# Nanobody substitutions against the bacterial protein BdrN

The nanobody covered a mostly helical surface of BdrN, where a hydrophobic patch of valine, leucine and isoleucine ran from the end of a helix into a loop. Acidic side chains and the amides of asparagine and glutamine bordered this patch. All structures, and the direction of every change in binding, came from computation and were not checked by experiment.

Target sequence: MADVSPSWKDWHCYRNPLRVYSPDFDILVSYFNEVYPIIDASDNTERDRFDVCFDNWIKKDYWIKIIHNIEVDLINSSKDEQEFLNTFITWIKEALQHTSVIVVEGNL

Starting nanobody sequence: QVQLQESGGGLVQAGGSLRLSCAASGSDFIINVMGWYRQAPGKEREFVAAITYGGTTRYRDSVKGRFTISRDNAKNTVYLQMNSLKPEDTAVYYCAAFVIYGPDYSQYWGQGTQVTVSS

Co-folded model of the target and the binder:
């Protein structure tokens, strides 16, 4: 189980985190790993892969790639996957109107 | 209410090429994904290729390197360039479109165009 939430202290709406449970989260991990390696926004160091146990500070440019990779797969996804993935990218798109970084928290 | 019209199917010898087109009409929204499926007699429909409005592509493994998907966003038209065709590519090819309306979405299908590859 992992939370996806805006990372900025100045995020005044206190958005409820989007909670994602297995097996839905396992689907997302594939997409996250497609954009790695990234420069993690928390400390500006390169990370080789998505870490399911730690916080992943993913910048907007990487999120745009994640969104596009999910979108291309929607047409070939099951109905349940389409509903989940579209809900997820809709949430991410809205969050990106207010922040340039979204944190995916590993919660194991 | 999106309508999809395929064209470009036909009969071709193995090793040959065909280019399929599919024009979309009737959409007030951008068409987020356009793509192609195919169905041979007695088989389930299978994914062939897809392309987003922004140009991100996916391909079925068996067509990678032989087929190329592209789109013209101004015309709402998707193309499938099919090279090095094999008899196993014989099928009815269906155009598909996926439109996102915020939290909602719809998927649309064309009527299909026959591709026959003779040995």
């Amino acid at each position: 189980m992992a939370d996806v939430s805006p990372s900025w202290k100045d995020w005044h709406c206190y958005r409820n985190p989007l909670r994602v449970y297995s097996p839905d989260f396992d689907i997302l991990v594939s997409y996250f790993n497609e954009v790695y390696p990234i420069i993690d926004a928390s400390d500006n160091t390169e990370r080789d892969r998505f870490d399911v146990c730690f916080d992943n500070w993913i910048k907007k440019d990487y999120w745009i790639k994640i969104i596009h990779n999910i979108e291309v797969d929607l047409i070939n996804s099951s109905k349940d996957e389409q509903e989940f993935l579209n809900t997820f990218i809709t949430w991410i798109k809205e969050a990106l109107q207010h922040t340039s970084v979204i944190v995916v928290e590993g919660n194991l | 209410q999106v309508q999809l019209q395929e064209s470009g199917g036909g009969l071709v010898q193995a090793g040959g090429s065909l280019r399929l087109s599919c024009a979309a009409s009737g959409s007030d929204f951008i068409i987020n994904v356009m793509g192609w499926y195919r169905q041979a007699p007695g088989k389930e429909r299978e994914f062939v290729a897809a392309i987003t409005y922004g140009g991100t592509t996916r391909y079925r493994d068996s067509v990678k390197g032989r087929f190329t998907i592209s789109r013209d966003n101004a015309k709402n038209t998707v193309y499938l360039q099919m090279n090095s065709l094999k008899p196993e590519d014989t099928a009815v090819y269906y155009c598909a479109a996926f439109v996102i309306y915020g939290p909602d979405y719809s998927q649309y299908w064309g009527q299909g165009t026959q591709v026959t590859v003779s040995s």

Residues were numbered sequentially along each chain, not by an antibody scheme. In the starting model, the binder's Val33, Ala96 and Phe98 gathered around target Ile75, while its framework residues Tyr37 and Phe47 met target Asn76. In CDR2, Thr52 and Thr56 rested on target Val72, and Arg58 formed salt bridges with target Glu34 and Asp73. CDR3 extended over target Gln82 and Asn86. Each trial was built on and compared with the reference, meaning the best design up to that point.

Trial 1. Phe98Leu + Pro103Leu gave a predicted gain in affinity and became the reference. In CDR3, Phe98 had touched target Leu74, Ile75 and Gln82, whereas the smaller leucine kept only the hydrophobic partners. Pro103 had made a backbone hydrogen bond to target Asn86, and Leu103 instead lay against Thr87 and Thr90, farther along the same helix. A better fit at 98 and added nonpolar contact at 103 were both plausible, but this trial alone could not separate them.

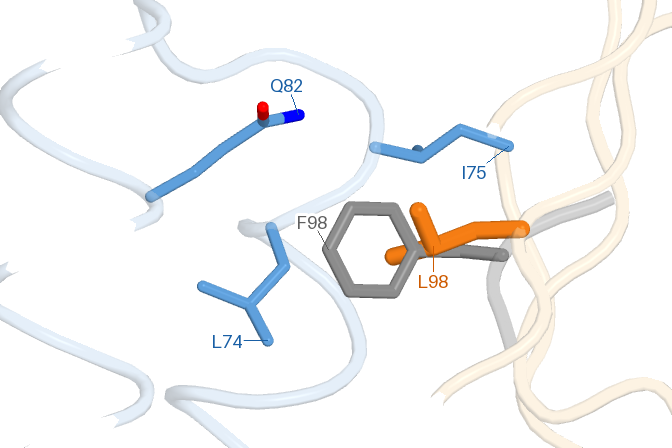
Phe98Leu beside target Leu74, Ile75 and Gln82, with the old side chain in gray, the new one in orange and target residues in blue. These views use one predicted model apiece and draw its polar contacts as dashes; the text counts only contacts that most of the models share.

Trial 2. Gly54Glu was favored by the calculation and was carried forward. The CDR2 glycine had made no lasting contact, while the glutamate reached target His68. It also brought its negative charge near target Glu71, which would normally be a liability. The new contact with the histidine presumably outweighed that repulsion.

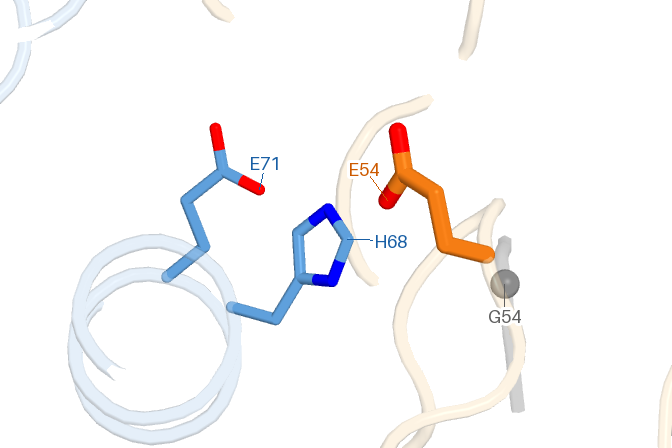
Gly54Glu with target His68 and Glu71.

Trial 3. Val99Ile was predicted to be neutral, so the reference kept valine. Neither side chain at this CDR3 position stayed in contact with the target. Although its neighbor Leu98 sat on the hydrophobic patch, the extra carbon at 99 apparently had no target surface to cover.

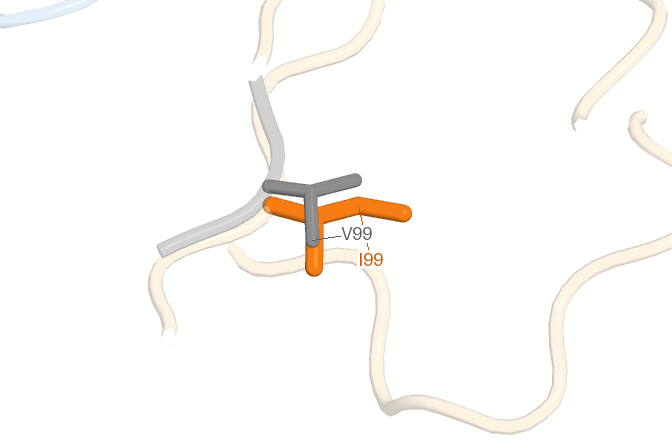
Val99Ile, with no target residue near enough to be drawn.

Trial 4. Ile51Phe + Ile100Ser produced a large predicted loss and was dropped. Ile51 in CDR2 had only grazed target Val72, and Ile100 in CDR3 had been just as marginal against target Leu74 and Asn86. The variant could not be placed reliably on the target, so no new contacts were available to explain the result. Added bulk at 51 or lost hydrophobicity at 100 may have disturbed the binder's own loops, but neither substitution was tested alone.

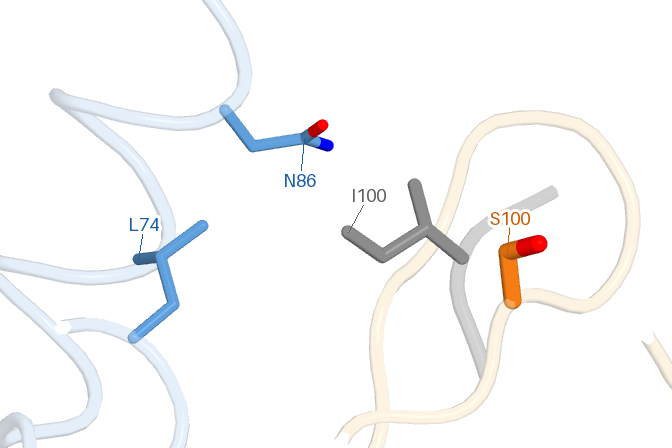
Ile100Ser with target Leu74 and Asn86.

Trial 5. With Met34Gly, predicted affinity was far lower, and methionine was retained. This CDR1 residue had made only glancing contact with target Ile75, and the glycine variant had no dependable binding position. So small a contact hardly accounted for the loss. The side chain at this position usually points into a nanobody's core, so removing it probably loosened the structure supporting the binder's Val33 and Tyr37.

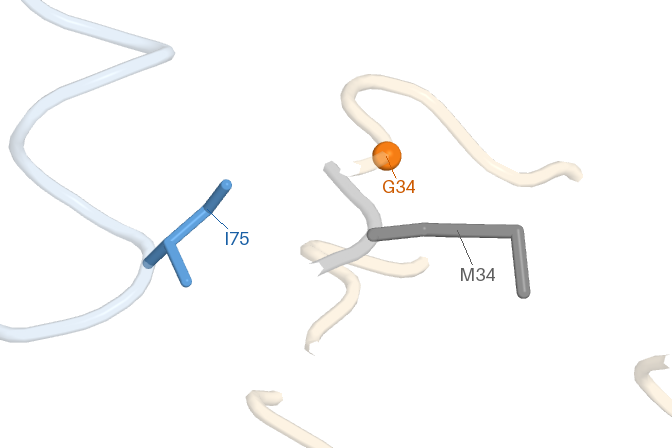
Met34Gly with target Ile75.

Trial 6. Tyr105Leu was predicted to be beneficial and entered the reference. The CDR3 tyrosine had lain against target Gln82 and Glu83, and leucine kept Gln82 while exchanging Glu83 for Asn86. Gln82 and Asn86 sat about one helical turn apart, and a compact aliphatic side chain may have settled between them more easily than the long aromatic one.

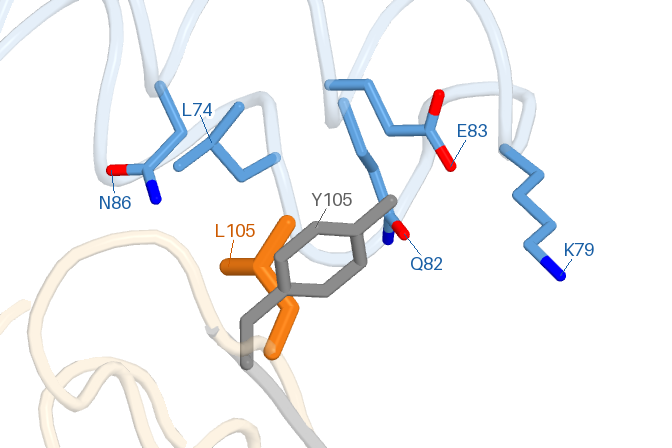
Tyr105Leu among target Leu74, Lys79, Gln82, Glu83 and Asn86.

Trial 7. Thr56Val + Arg58Tyr was strongly disfavored by the calculation and was not kept. In CDR2, Thr56 had rested on target His68 and Val72, but valine only brushed His68. Tyr58 gave up the arginine's salt bridges to target Glu34 and Asp73, lying instead against His68, Asn69 and Val72 and hydrogen bonding to Asn69. Elsewhere, the binder gained contacts with target Glu71 and Val72, but its Tyr37 lost the hydrogen bonds to target Ile75 and Asn76, and its Phe47 left Asn76. This pattern suggested that the binder had shifted and that the new contacts did not repay the old ones. The share due to each substitution remained unresolved.

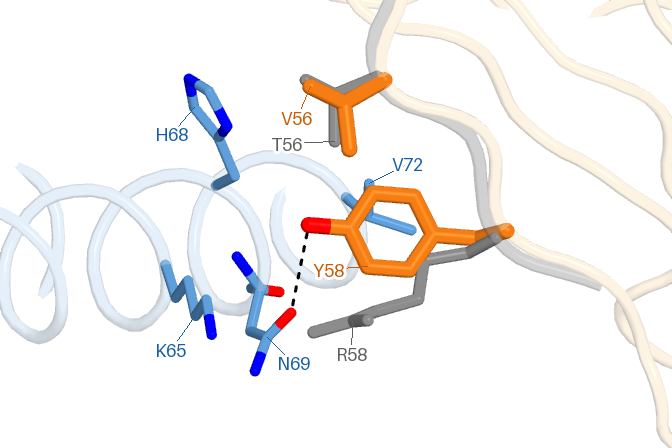
Thr56Val + Arg58Tyr with target Lys65, His68, Asn69 and Val72, the old binder laid onto the new pose.

Trial 8. Leu98Asp was predicted to be highly deleterious, and the reference stood. Leucine had covered target Leu74 and Ile75, whereas the aspartate variant yielded no trustworthy model of the complex. A carboxylate on that patch would have had to shed water without gaining a charged partner, a likely reason for the size of the loss.

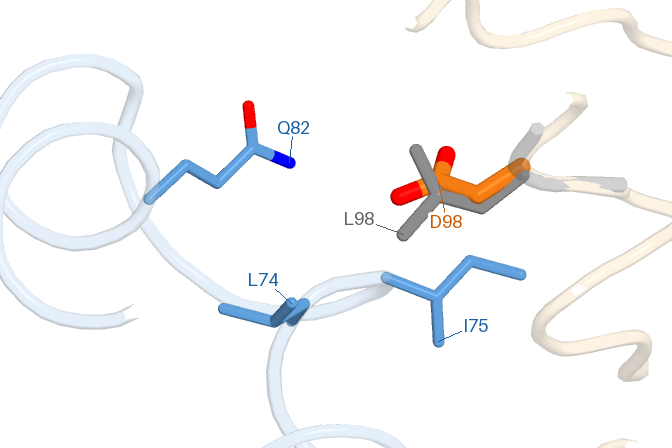
Leu98Asp laid onto the earlier design's pose, with target Leu74, Ile75 and Gln82.

Trial 9. Leu98Gln led to a large predicted loss and was discarded. Glutamine still touched target Ile75 but no longer met Leu74, which the binder's Ile100 now contacted instead. Since glutamine is uncharged, the result suggested that polarity alone was enough to make a side chain unsuitable here.

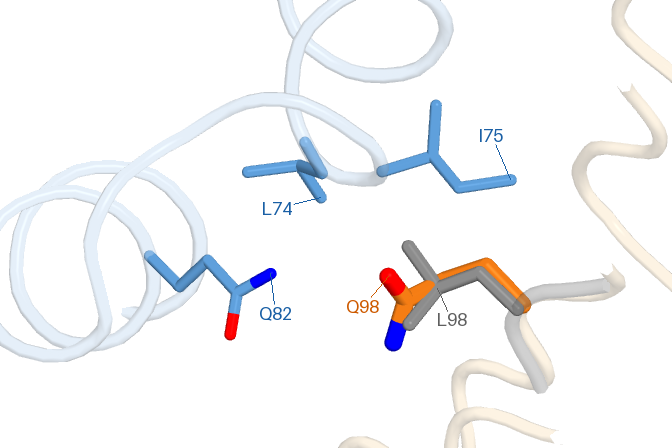
Leu98Gln with target Leu74, Ile75 and Gln82.

Trial 10. For Thr52Ile, predicted affinity was higher, and the variant became the reference. The CDR2 threonine had contacted target Glu71 and Val72, and isoleucine kept both and added His68, although the binder's Val33 lost touch with Val72. Isoleucine shares threonine's branched shape but is larger and wholly nonpolar, which probably let it cover more of this helix face.

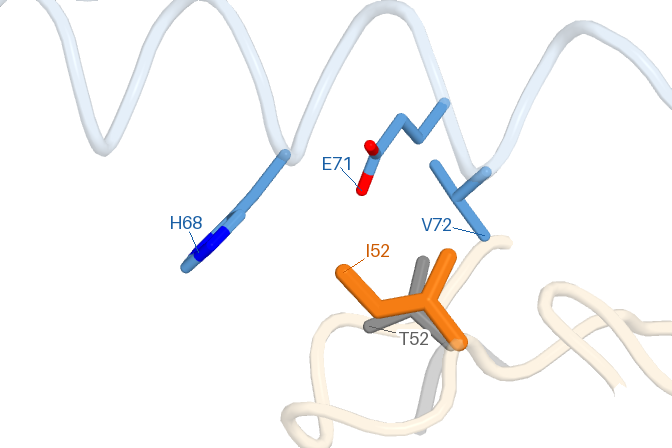
Thr52Ile against target His68, Glu71 and Val72.

Trial 11. Leu98Phe was disfavored by the calculation, so leucine stayed. The restored ring touched target Gln82 as well as Leu74 and Ile75, and the binder's Ile100 gained contact with Leu74, but its Gln107 lost the hydrogen bond to Gln82. In this setting the ring may have crowded that polar interaction. The reversal isolated position 98 and suggested that leucine there had contributed to the predicted gain in trial 1.

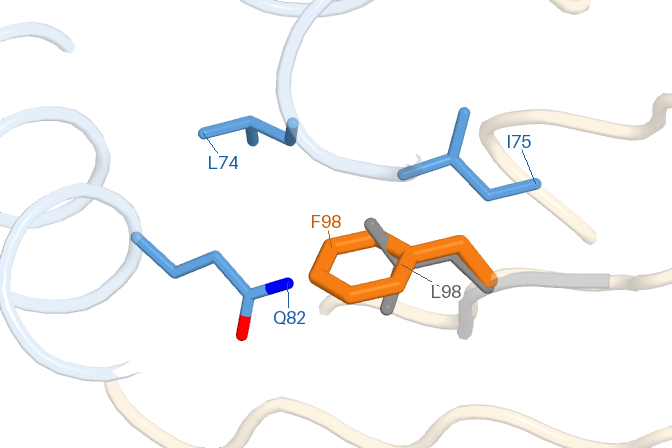
Leu98Phe with target Leu74, Ile75 and Gln82.

Trial 12. Arg58Leu lowered predicted affinity and was set aside. Leucine preserved the contact with target Val72 but lost the packing against Asp73 and the salt bridges to Glu34 and Asp73. It seemed able to stand in for part of the arginine's hydrocarbon stem, but not for the charged tip that suited this acidic site.

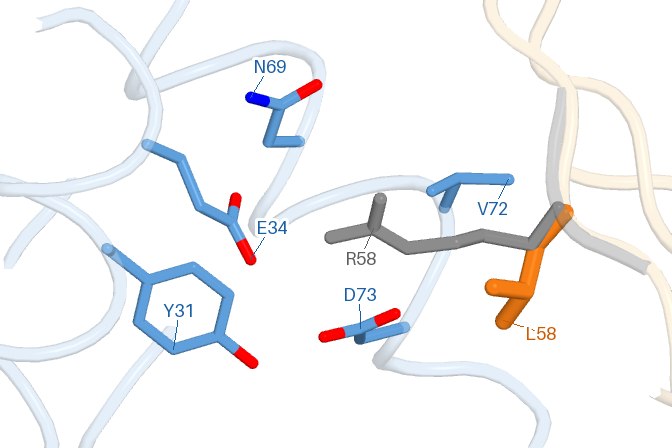
Arg58Leu with target Tyr31, Glu34, Asn69, Val72 and Asp73.

Trial 13. Leu105Ile left predicted affinity about the same, and the reference was unchanged. Both isomers lay against target Gln82 and Asn86. The site appeared to accept an aliphatic side chain of this size with either branching pattern.

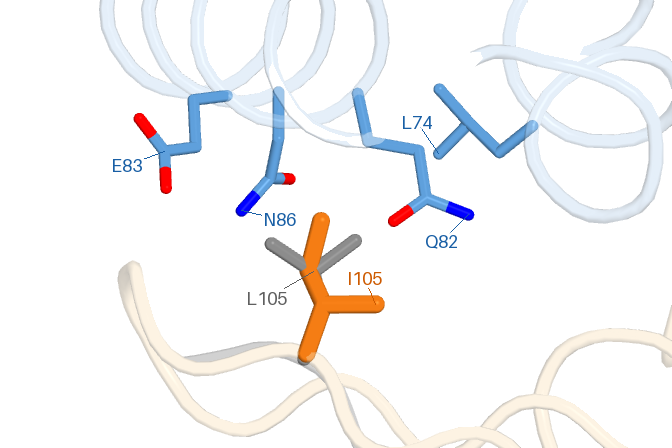
Leu105Ile with target Leu74, Gln82, Glu83 and Asn86.

Trial 14. Ala50Gly made no appreciable difference in the calculation and was not adopted. The CDR2 alanine had lightly touched target Val72 and Ile75, and glycine remained marginally in reach of Val72 alone. Nearby, the binder's Val33 regained target Val72 and its Gln107 packed against Ile75, while its Thr56 lost Val72. These small rearrangements may have offset one another.

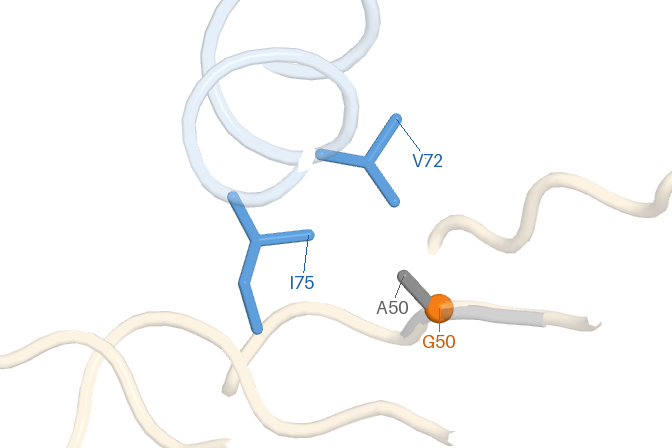
Ala50Gly near target Val72 and Ile75.

Trial 15. Ile52Thr + Glu54Asp brought a predicted loss, and neither substitution was kept. Threonine at 52 gave up target His68, while the binder's Val33 recovered its contact with Val72. Asp54 still lay against target His68 and added a hydrogen bond to it, but remained near the like charge of Glu71. Undoing the substitution from trial 10 could have explained the loss, so the effect of the shorter acid stayed uncertain.

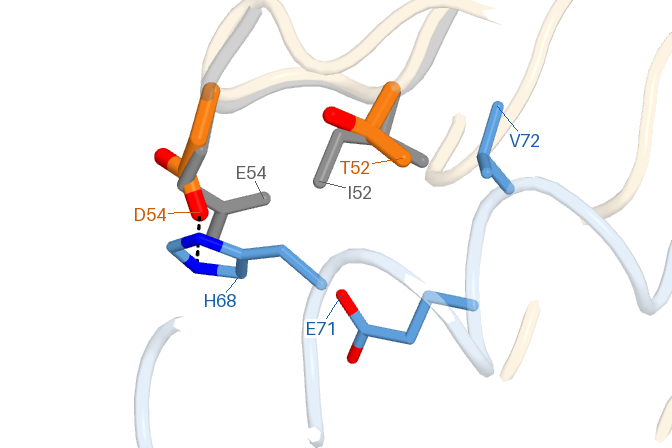
Ile52Thr + Glu54Asp with target His68, Glu71 and Val72.

Trial 16. With Arg58Trp, predicted affinity was much lower, and arginine remained. Tryptophan contacted only target Val72, leaving Glu34 and Asp73 without their salt bridges, and a new contact between the binder's Phe47 and target Ile75 did not compensate. Leucine had lost the same interactions at less cost, so the bulky, rigid ring probably carried a further penalty that the contacts did not reveal.

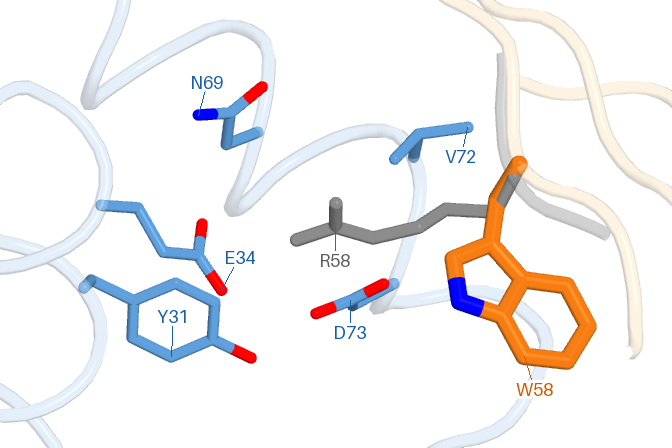
Arg58Trp with target Tyr31, Glu34, Asn69, Val72 and Asp73.

Trial 17. Leu98Ile was neutral by prediction, so the reference kept leucine. Isoleucine covered the same target residues, Leu74 and Ile75. The binder's Phe47 and Ile100 picked up contacts with target Ile75 and Asn86, respectively, without evident benefit. Together with the aspartate, glutamine and phenylalanine variants, this pointed to a preference for a medium-sized aliphatic side chain at 98.

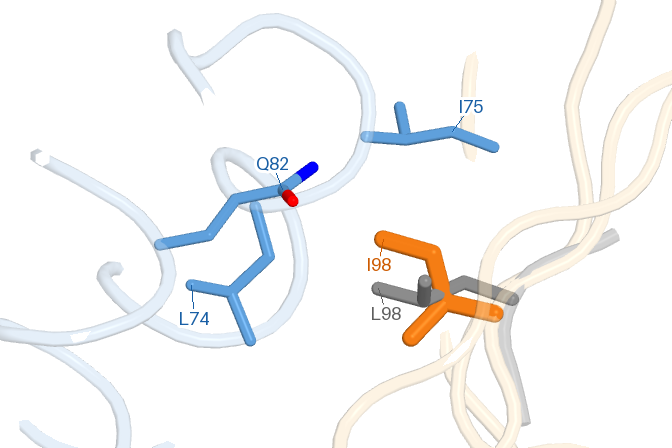
Leu98Ile with target Leu74, Ile75 and Gln82.

Trial 18. Thr56Asn was predicted to be deleterious and was not carried forward. Threonine had touched target His68 and Val72, whereas asparagine kept only His68. The amide was probably a poorer neighbor for valine than threonine's methyl group had been. However, the same contact had disappeared without a net penalty in trial 14, so its loss may not have been the whole explanation.

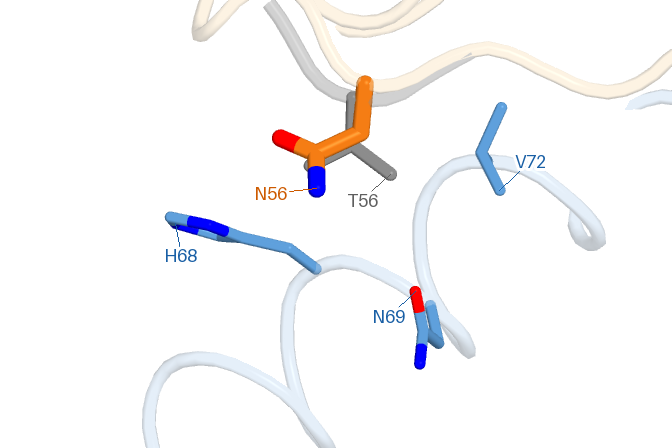
Thr56Asn beside target His68, Asn69 and Val72.

Trial 19. Arg58Asp resulted in a predicted loss, leaving the reference as it was. Aspartate still touched target Val72, but the salt bridges were gone and its negative charge sat close to target Asp73. Despite this repulsion, it fared less badly than tryptophan. Every replacement at 58 had removed the positive charge, which made the missing salt bridges the likeliest shared cause.

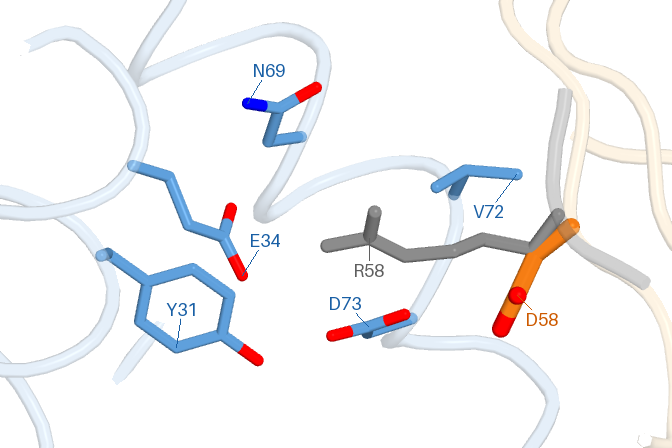
Arg58Asp with target Tyr31, Glu34, Asn69, Val72 and Asp73.

The best design overall was the reference established in trial 10, carrying Thr52Ile + Gly54Glu + Phe98Leu + Pro103Leu + Tyr105Leu. Its predicted affinity was far higher than that of the starting nanobody, and its interface was modelled with confidence.

Final nanobody sequence: QVQLQESGGGLVQAGGSLRLSCAASGSDFIINVMGWYRQAPGKEREFVAAIIYEGTTRYRDSVKGRFTISRDNAKNTVYLQMNSLKPEDTAVYYCAALVIYGLDLSQYWGQGTQVTVSS

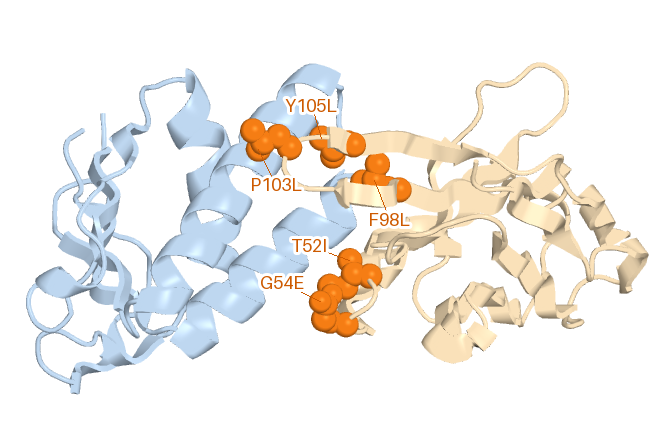
The whole final complex, with the target in pale blue, the binder in pale orange and the side chains that differ from the start as orange spheres.

Taken together, the predictions favored a binder that covered the target's hydrophobic patch with aliphatic side chains and offered a positive charge to the acids beside it. At binder position 98, leucine or isoleucine suited target Leu74 and Ile75. At 58, arginine paired with target Glu34 and Asp73 and was preferred to every alternative tried. Along target His68, Glu71 and Val72, the calculation favored isoleucine at 52, glutamate at 54 and threonine at 56. On the other helix contacted by CDR3, it favored leucine or isoleucine at 105 against target Gln82 and Asn86. The binder's Leu103 reached target Thr87 and Thr90, although its own contribution was never isolated. Hydrogen bonds from the binder's Tyr37, Gly102 and Gln107 were present in both the starting and final models, but those positions were not varied.

The predictions disfavored a polar or charged side chain at 98 most strongly, and phenylalanine there to a lesser degree. They also argued against asparagine at 56 and against replacing Arg58, especially with a large aromatic ring. Finally, they favored leaving the binder's Met34 and the Ile51 and Ile100 pair intact, since these residues scarcely met the target but probably supported the ones that did.